# Fitting a nanobody to LptA

LptA is a periplasmic protein that helps carry lipopolysaccharide to the bacterial outer membrane, and our target is the version from Pseudoalteromonas. The site is a patch of strands and adjoining loops, where hydrophobic side chains lie among charged and polar ones.

Target sequence: MTNKTIYKKRFIIAALALISSFNIHAKELIGKVSISADTQQADLKRNIVIFKNNVDINHTDRNIKADLLEVHRRTELGKEKQILIATGNPATFSGKLKDGSPVTASATNIRYDVKAGTLTFKGNAKINQSGQSMSAKTIVYDHLKELITAKKDKDSDQRVHTVLTPVKKETPPVKNEEKNKIGNH

Starting nanobody: QVQLQESGGGLVQPGGSLRLSCAASGLTYGAYSMSWYRQAPGKERELVATTFTTTNFIQYADSVKGRFTISRDNAKNTVSLQMNSLKPEDTAVYYCNLEIFGRKGSPDYWGQGTQVTVSS

A model of the two together, with the target as the first chain:
Amino acid sequence: MTNKTIYKKRFIIAALALISSFNIHAKELIGKVSISADTQQADLKRNIVIFKNNVDINHTDRNIKADLLEVHRRTELGKEKQILIATGNPATFSGKLKDGSPVTASATNIRYDVKAGTLTFKGNAKINQSGQSMSAKTIVYDHLKELITAKKDKDSDQRVHTVLTPVKKETPPVKNEEKNKIGNH
Amino acid sequence: QVQLQESGGGLVQPGGSLRLSCAASGLTYGAYSMSWYRQAPGKERELVATTFTTTNFIQYADSVKGRFTISRDNAKNTVSLQMNSLKPEDTAVYYCNLEIFGRKGSPDYWGQGTQVTVSS
């Protein structure tokens, strides 16, 4: 009995260690969000993780690059919460709409509420979609609703600014195929 | 160039309080941390407290937890250290440090130090 008990303890400890090693990478702890950085530092009591330098965050077709990332993993009641607060010079975002068209943005600070699907860009915030760009102190992108809201803060000098870039008229594809058929001379 | 200016050091009795302040100038922008270190005579420099640009993540040395509080004013790029219940072993030169995060190898900057002396 004692020999079998000791053997079981050692086997269980090894299995627990393997399970612990399997969960060390932040990618699995933050659901389907993958995070790479040079250095990681965690406050387990407050459920906060800090990632320092060369931060690269991937979630489905969305990417954020930054210099510093704070991840809030749980609420005060212990429920799953994934709030990512990225800072950079600038921090950058790229993603896609449902039709596959790209959305890009930059700001000093990017707050990603993963569950809500909401990104908040603050500090020289710029967002670009299909040749249209917007600049404001705060821009909110709701990825699920595909809604972009730009706001001037009450006491800020930075106003909402929109630039429309003329789209080059699509040329008929026959021209390029005719040129190829004729050859280069 | 980034420069750090410390203030608030001095002589206090045991059980007393001091508030240190560190203001950063020439900081254009970025992700950074601001920290307090201290060095007592004949000892190595040690971390006292750290805070970050946009986070509530705060780190304290075990010897100061519950007695010291670090805070920051992002608009002024200033960090403060409220030191309560001071003990003779808190006597040291206190240094402000700023570390910038990014691709440039994370340069850091140091203040000149401010003397804190806890003595009856």
């Amino acid at each position: 009995m004692t020999n079998k008990t000791i053997y079981k303890k050692r086997f269980i400890i090894a299995a627990l260690a393997l399970i612990s090693s399997f969960n060390i990478h932040a990618k699995e702890l933050i659901g389907k969000v993958s995070i790479s950085a040079d250095t990681q530092q965690a406050d387990l009591k407050r459920n906060i993780v800090i990632f320092k330098n060369n931060v690269d965050i991937n979630h489905t077709d969305r990417n954020i690059k930054a210099d510093l990332l704070e991840v809030h993993r749980r609420t005060e009641l212990g429920k799953e919460k994934q709030i990512l607060i990225a800072t950079g010079n600038p921090a950058t975002f790229s993603g896609k709409l449902k039709d596959g068209s790209p959305v890009t943005a930059s700001a000093t600070n990017i707050r990603y509420d993963v569950k809500a699907g909401t990104l908040t860009f603050k500090g020289n915030a710029k967002i670009n979609q299909s040749g249209q760009s917007m600049s404001a102190k705060t821009i909110v992108y709701d990825h699920l609703k595909e809604l972009i809201t730009a706001k001037k803060d009450k006491d800020s000098d930075q106003r909402v600014h929109t630039v429309l870039t003329p789209v080059k008229k699509e040329t008929p594809p026959v021209k390029n195929e005719e040129k190829n058929k004729i050859g280069n001379h | 160039q980034v420069q750090l200016q410390e203030s608030g050091g001095g002589l206090v009795q045991p059980g007393g309080s001091l508030r240190l302040s560190c203001a950063a100038s020439g900081l254009t922008y970025g992700a950074y941390s601001m920290s307090w270190y201290r060095q007592a005579p004949g000892k190595e420099r040690e971390l006292v407290a750290t805070t970050f640009t946009t986070t509530n993540f705060i780190q304290y040395a075990d010897s100061v937890k519950g007695r010291f509080t670090i805070s920051r004013d992002n608009a002024k790029n200033t960090v403060s250290l409220q030191m309560n219940s001071l003990k003779p072993e808190d006597t040291a030169v206190y240094y402000c440090n700023l570390e910038i995060f990014g691709r440039k190898g994370s340069p850091d900057y140091w203040g000149q130090g401010t003397q804190v002396t806890v003595s009856s």

Numbering runs sequentially along each chain and follows no antibody scheme. All structures and binding outcomes here are computed, and none is measured.

At the start, the nanobody's CDR1 lies near the target's Thr87, Gly88 and Asn89. CDR2 covers the target's Ile48, Ile50 and Leu68, and CDR3 meets its Lys52, Asn53 and Asp67. Each mutant is built from, and compared with, the best design so far: the incumbent. Mutations are always in the binder.

## Around the CDR loops

Within the binder, the paired changes F52P and G102R decrease its predicted affinity for the target. In the incumbent, CDR2's Phe52 rests on the target's Ile50, Lys52 and Leu68, while the backbone of CDR3's Gly102 hydrogen-bonds to the target's Asn53. The mutant has no reliable placement. Proline removes an aromatic face and arginine adds bulk and charge, so either could be responsible.

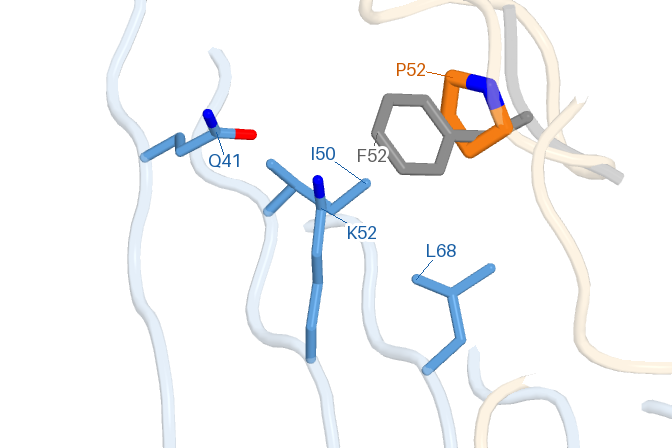
F52P beside target Ile50, Lys52 and Leu68, with the old side chain gray, the new one orange and target residues blue. These views use one predicted model apiece and draw its polar contacts as dashes; the text follows the consensus of the predictions, so the two can differ.

Y29R leaves the binder's predicted hold on the target about as it was. This CDR1 tyrosine leans on the target's Gly88 and Asn89. With arginine, the binder shifts and bonds to Asn89 through its backbone, suggesting that the ring is dispensable. The incumbent stays.

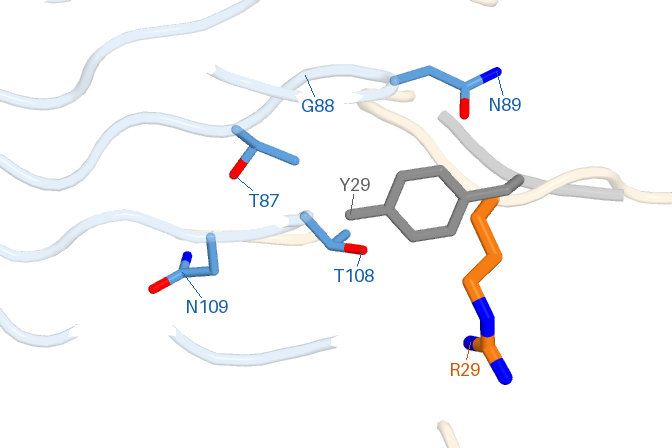
Y29R near target Thr87, Gly88 and Asn89.

Probably, T55H and F57N together leave the binder binding about as tightly, by prediction. In CDR2, Thr55 touches the target's Ile50 and Glu70, whereas histidine finds no lasting partner. Phe57 covers the target's Gln41, Asp43, Ile48 and Ile50; asparagine keeps the isoleucines, reaches Glu70 and hydrogen-bonds to Arg46.

The binder shifts, gaining a backbone bond from its Ile58 to that arginine, but its Tyr29 leaves the target's Asn89 and a pair of lysines draw close across the interface. Gains and losses may cancel, and neither mutation is kept.

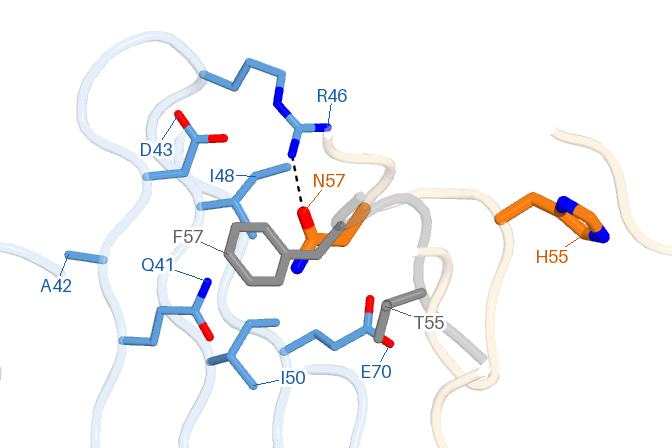
T55H and F57N with target Arg46, Ile48, Ile50 and Glu70.

The predicted binding outcome for F52Y with G102E, against the incumbent, is a large loss. No trustworthy pose remains to show what becomes of the ring's contacts with the target's Ile50, Lys52 and Leu68, or the backbone bond to its Asn53. Tyrosine adds only a hydroxyl, so glutamate in place of a flexible glycine is the more suspicious change, though this pair cannot establish that.

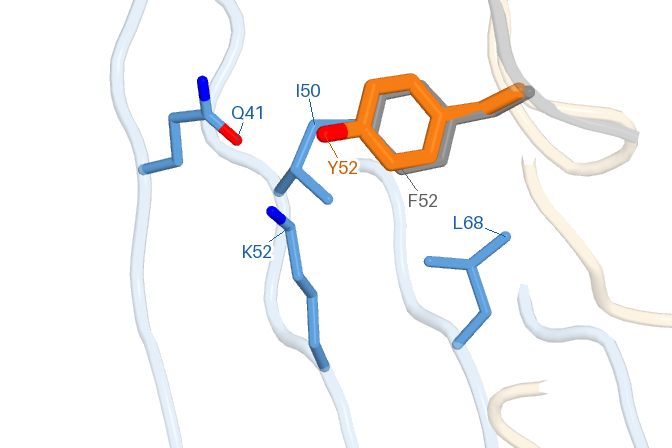
F52Y laid onto the earlier design's pose, beside target Ile50, Lys52 and Leu68.

In the T55V mutant, the modelled bond with the target is weaker than in the incumbent. Threonine sits against the target's Ile50 and Glu70, and with valine the binding pose becomes uncertain. The side chains are nearly the same shape, but valine has a methyl in place of the hydroxyl. A polar group may suit the neighboring glutamate better, which would also fit histidine being tolerated in the earlier pair.

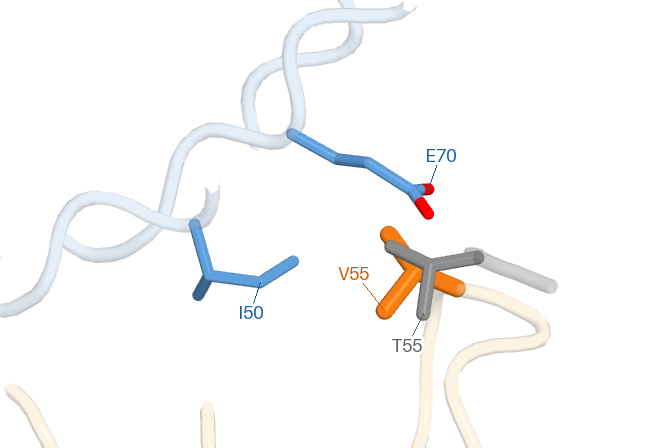
T55V next to target Ile50 and Glu70.

## CDR1 and the target's Gly88 loop

In silico, the G30N mutant's affinity improves over the incumbent's. Glycine only grazes the target's Thr87. Asparagine hydrogen-bonds to the backbone of the target's Gly88, bonds to Asn89 through both side chain and backbone, and rests against Thr108. The binder shifts and its Tyr29 lets go of Asn89, but a short amide seems well matched to this loop's polar groups. G30N is carried forward.

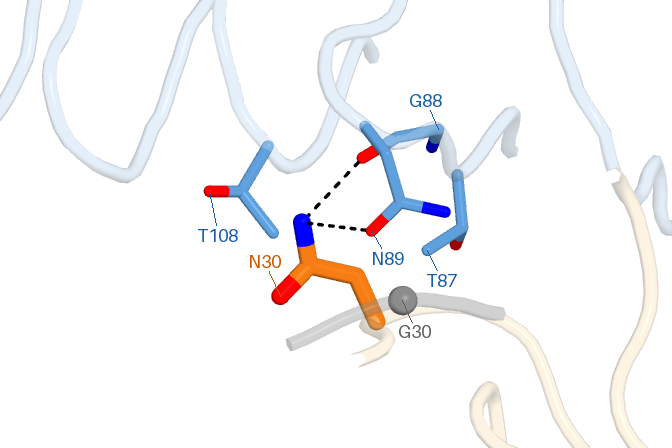
G30N among target Thr87, Gly88, Asn89 and Thr108.

The A31M change sharply decreases the binder's predicted affinity. Alanine tucks against the target's Asp67, Leu68 and Thr87, and the methionine mutant cannot be placed with confidence. The likely explanation is that a methyl group already fills the available space.

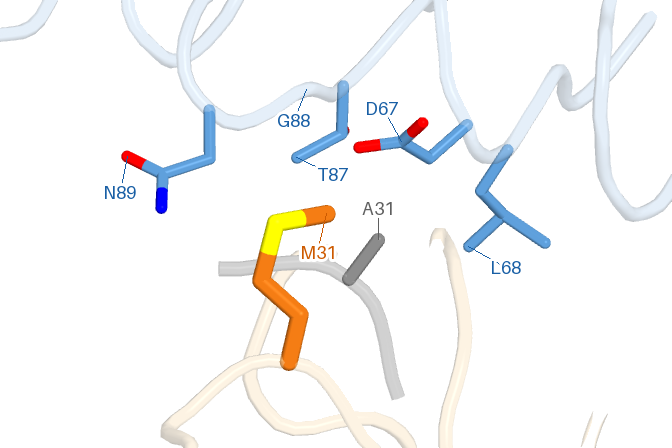
A31M facing target Asp67, Leu68 and Thr87.

N30R leaves the modelled hold on the target looser than the incumbent's. Arginine still touches the target's Thr108, but the hydrogen bonds to Gly88 and Asn89 disappear, and the binder's Ala31 comes away from the target's Asp67. Arginine is a capable hydrogen-bond donor, yet it is probably too long to serve a loop this close. Asn30 stays.

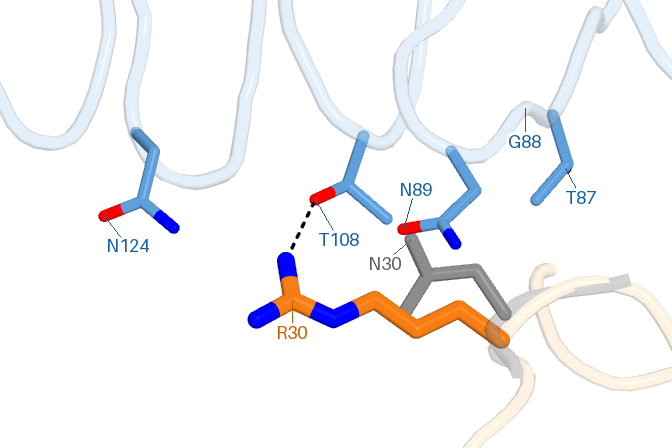
N30R near target Gly88, Asn89 and Thr108.

## CDR3 and the target's Asn53

F101Y with G102T probably leaves the binder binding more tightly, going by the prediction. Tyrosine lies against the same target residues as phenylalanine: Lys52, Asn53, Asp67 and Leu68. Threonine keeps glycine's backbone bond to Asn53. What is new lies further along CDR3, where the backbones of Arg103 and Gly105 bond to the target's Asn54 and Asn53, respectively. The pair may settle the loop into a better shape, although neither mutation can be credited alone. Both join the incumbent.

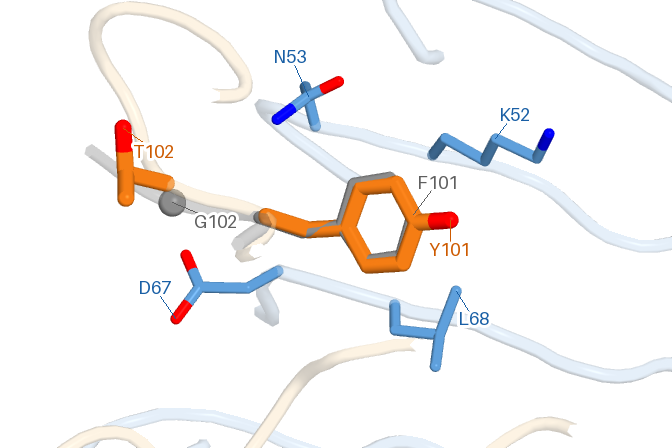
F101Y and G102T with target Lys52, Asn53, Asp67 and Leu68.

## The CDR2 face and its surroundings

For F57Y, the computed binding outcome is a gain over the incumbent. Phenylalanine rests on the target's Asp43, Ile48 and Ile50. Tyrosine preserves all of that, adds contact with Arg46 and hydrogen-bonds to Asp43. A hydrophobic patch with a charged rim plausibly suits a ring with a polar tip. F57Y is kept.

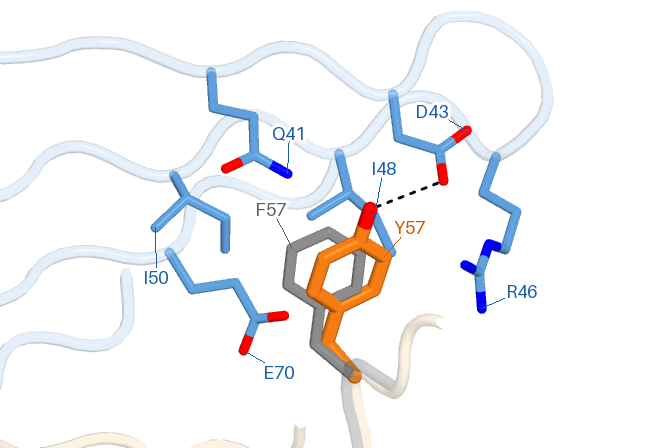
F57Y with target Asp43, Arg46, Ile48 and Ile50, the old binder laid onto the new pose.

In the mutant combining Y57F and K104R, the predicted bond with the target is weaker. Restoring phenylalanine recovers contact with the target's Gln41 but gives up Arg46 and the hydrogen bond to Asp43. In CDR3, Lys104 has a backbone bond to the target's Tyr7, while arginine makes no consistent contact. The result agrees with the value of the Tyr57 hydroxyl, though K104R may contribute. The incumbent stands.

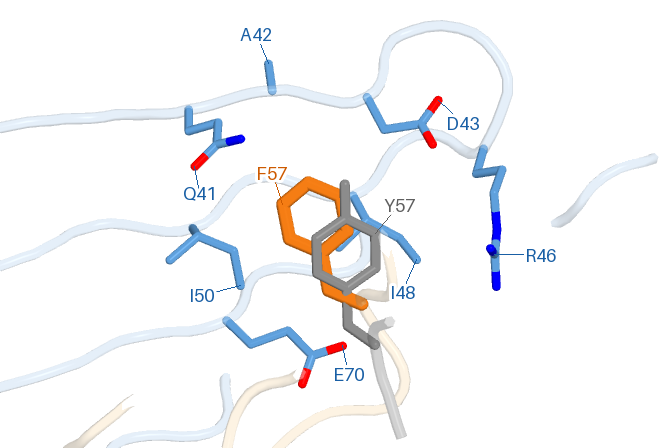
Y57F beside target Gln41, Asp43, Arg46, Ile48 and Ile50.

In silico, affinity improves over the incumbent when F52Y is paired with P107L. Tyr52 keeps the ring's contacts with the target's Ile50, Lys52 and Leu68 and adds a hydrogen bond to Lys52. CDR3's Pro107 only brushes the target's Thr5, and leucine has no stable partner.

Other contacts rearrange too. The binder's Thr102 makes a backbone-to-backbone bond with the target's Asn54, and its Arg103 moves from Asn54 to Lys65. The binder's Thr54 and Gly105 lose their contacts with the target's Thr87 and Asn53, respectively.

Either the new hydroxyl or a CDR3 freed of proline could be helping, and both mutations are carried forward. Since Tyr52 is accommodated here, G102E looks the likelier cause of the earlier loss, albeit in a different background.

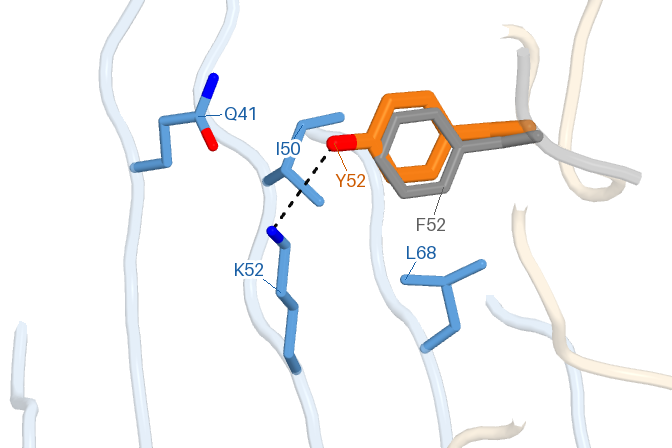
F52Y against target Ile50, Lys52 and Leu68.

## Around the target's Asp67 and Asn53

Together, T53H and Y101H decrease the binder's predicted affinity. CDR2's Thr53 only skims the target's Leu68 and Thr87, and histidine makes no dependable contact there. At position 101, histidine keeps the target's Lys52, Asp67 and Leu68 but loses Asn53. The binder shifts, and its Arg103 leaves the target's Lys65. This pair alone cannot apportion the loss.

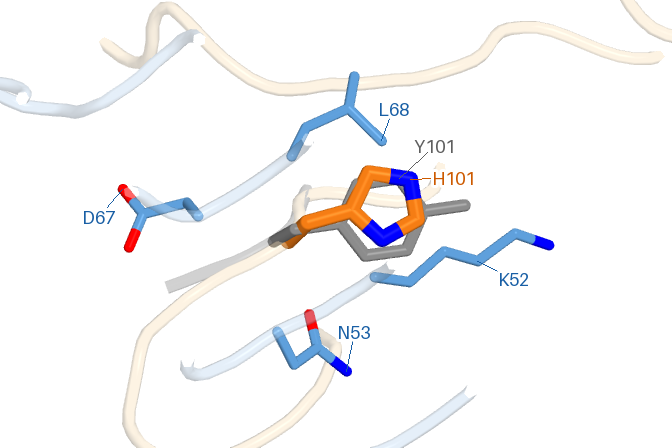
Y101H with target Lys52, Asn53, Asp67 and Leu68, the old binder laid onto the new pose.

Y101H alone also leaves the predicted hold looser than the incumbent's. Again the binder shifts and the ring loses the target's Asn53. The binder's Thr54 and Gly105 regain their old contacts, apparently without making up the difference. So this mutation is enough to cause a loss, perhaps because histidine spans less of the patch than phenylalanine or tyrosine. Tyr101 stays.

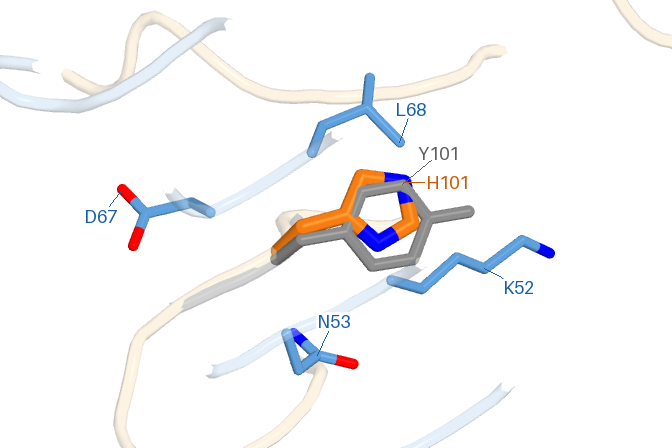
Y101H as a single mutation near target Lys52, Asn53, Asp67 and Leu68, the old binder laid onto the new pose.

A31Y is expected to leave the binder binding far less tightly. Alanine now sits against the target's Asp67 and Thr87, and tyrosine yields no credible pose. Taken with methionine, this points to a space too tight for bulky side chains, whether flexible or aromatic.

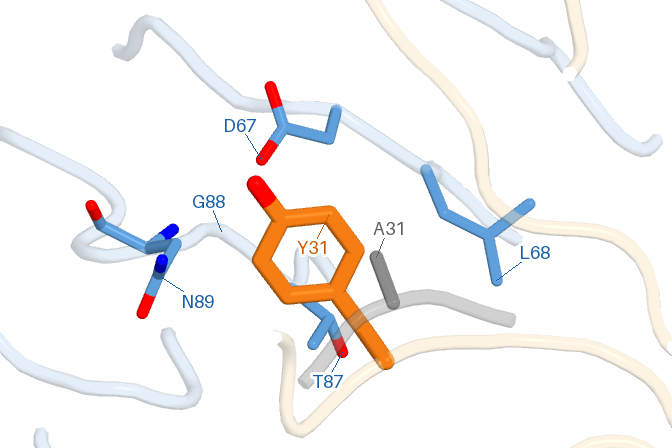
A31Y laid onto the earlier design's pose, facing target Asp67, Leu68 and Thr87.

The modelled outcome for S106Y, compared with the incumbent, is a heavy loss. This CDR3 serine hydrogen-bonds to the target's Asn53, and the tyrosine mutant's placement is unresolved. Tyrosine also has a hydroxyl, but presumably holds it too far out, on a ring that may crowd the loop. The incumbent is unchanged.

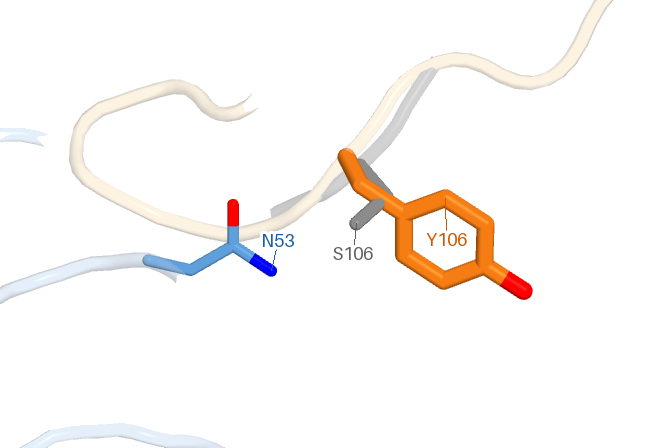
S106Y laid onto the earlier design's pose, near target Asn53.

## What LptA asks of a binder

The best design carries G30N, F52Y, F57Y, F101Y, G102T and P107L. It is predicted to bind far better than the starting nanobody, with a confidently modelled interface.

Final sequence: QVQLQESGGGLVQPGGSLRLSCAASGLTYNAYSMSWYRQAPGKERELVATTYTTTNYIQYADSVKGRFTISRDNAKNTVSLQMNSLKPEDTAVYYCNLEIYTRKGSLDYWGQGTQVTVSS

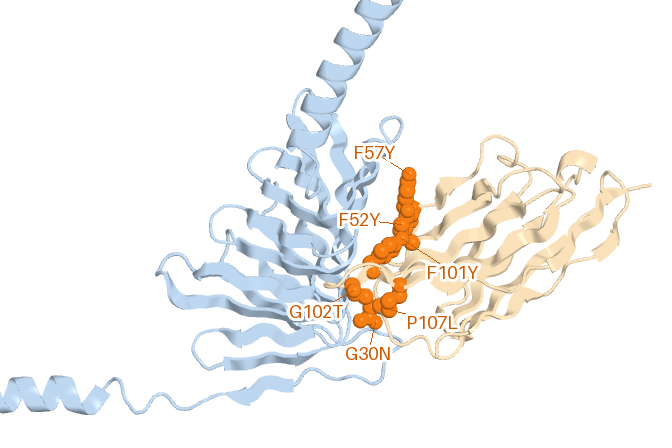
The final complex, with the target pale blue, the binder pale orange and side chains that differ from the start as orange spheres.

The predictions favor aromatic rings at binder positions 52, 57 and 101, covering the target's Ile48, Ile50 and Leu68. Tyrosines at 52 and 57 also hydrogen-bond to the target's Lys52 and Asp43, respectively, with the evidence for a benefit clearest at 57.

Around those rings, the models favor compact polar side chains: Asn30 for the target's Gly88 and Asn89, Thr55 for its Glu70, and Ser106 for its Asn53. In the final model, the binder's Gln59 bonds to the target's Gln41, the backbone of its Thr102 holds Asn53 and Asn54, and its Arg103 forms a salt bridge with Asp67.

The predictions argue against bulk at binder positions 31 and 106, arginine at 30, valine at 55 and histidine at 101. Proline at 52 and charged residues at 102 are suspect too, although they appear only in paired mutations.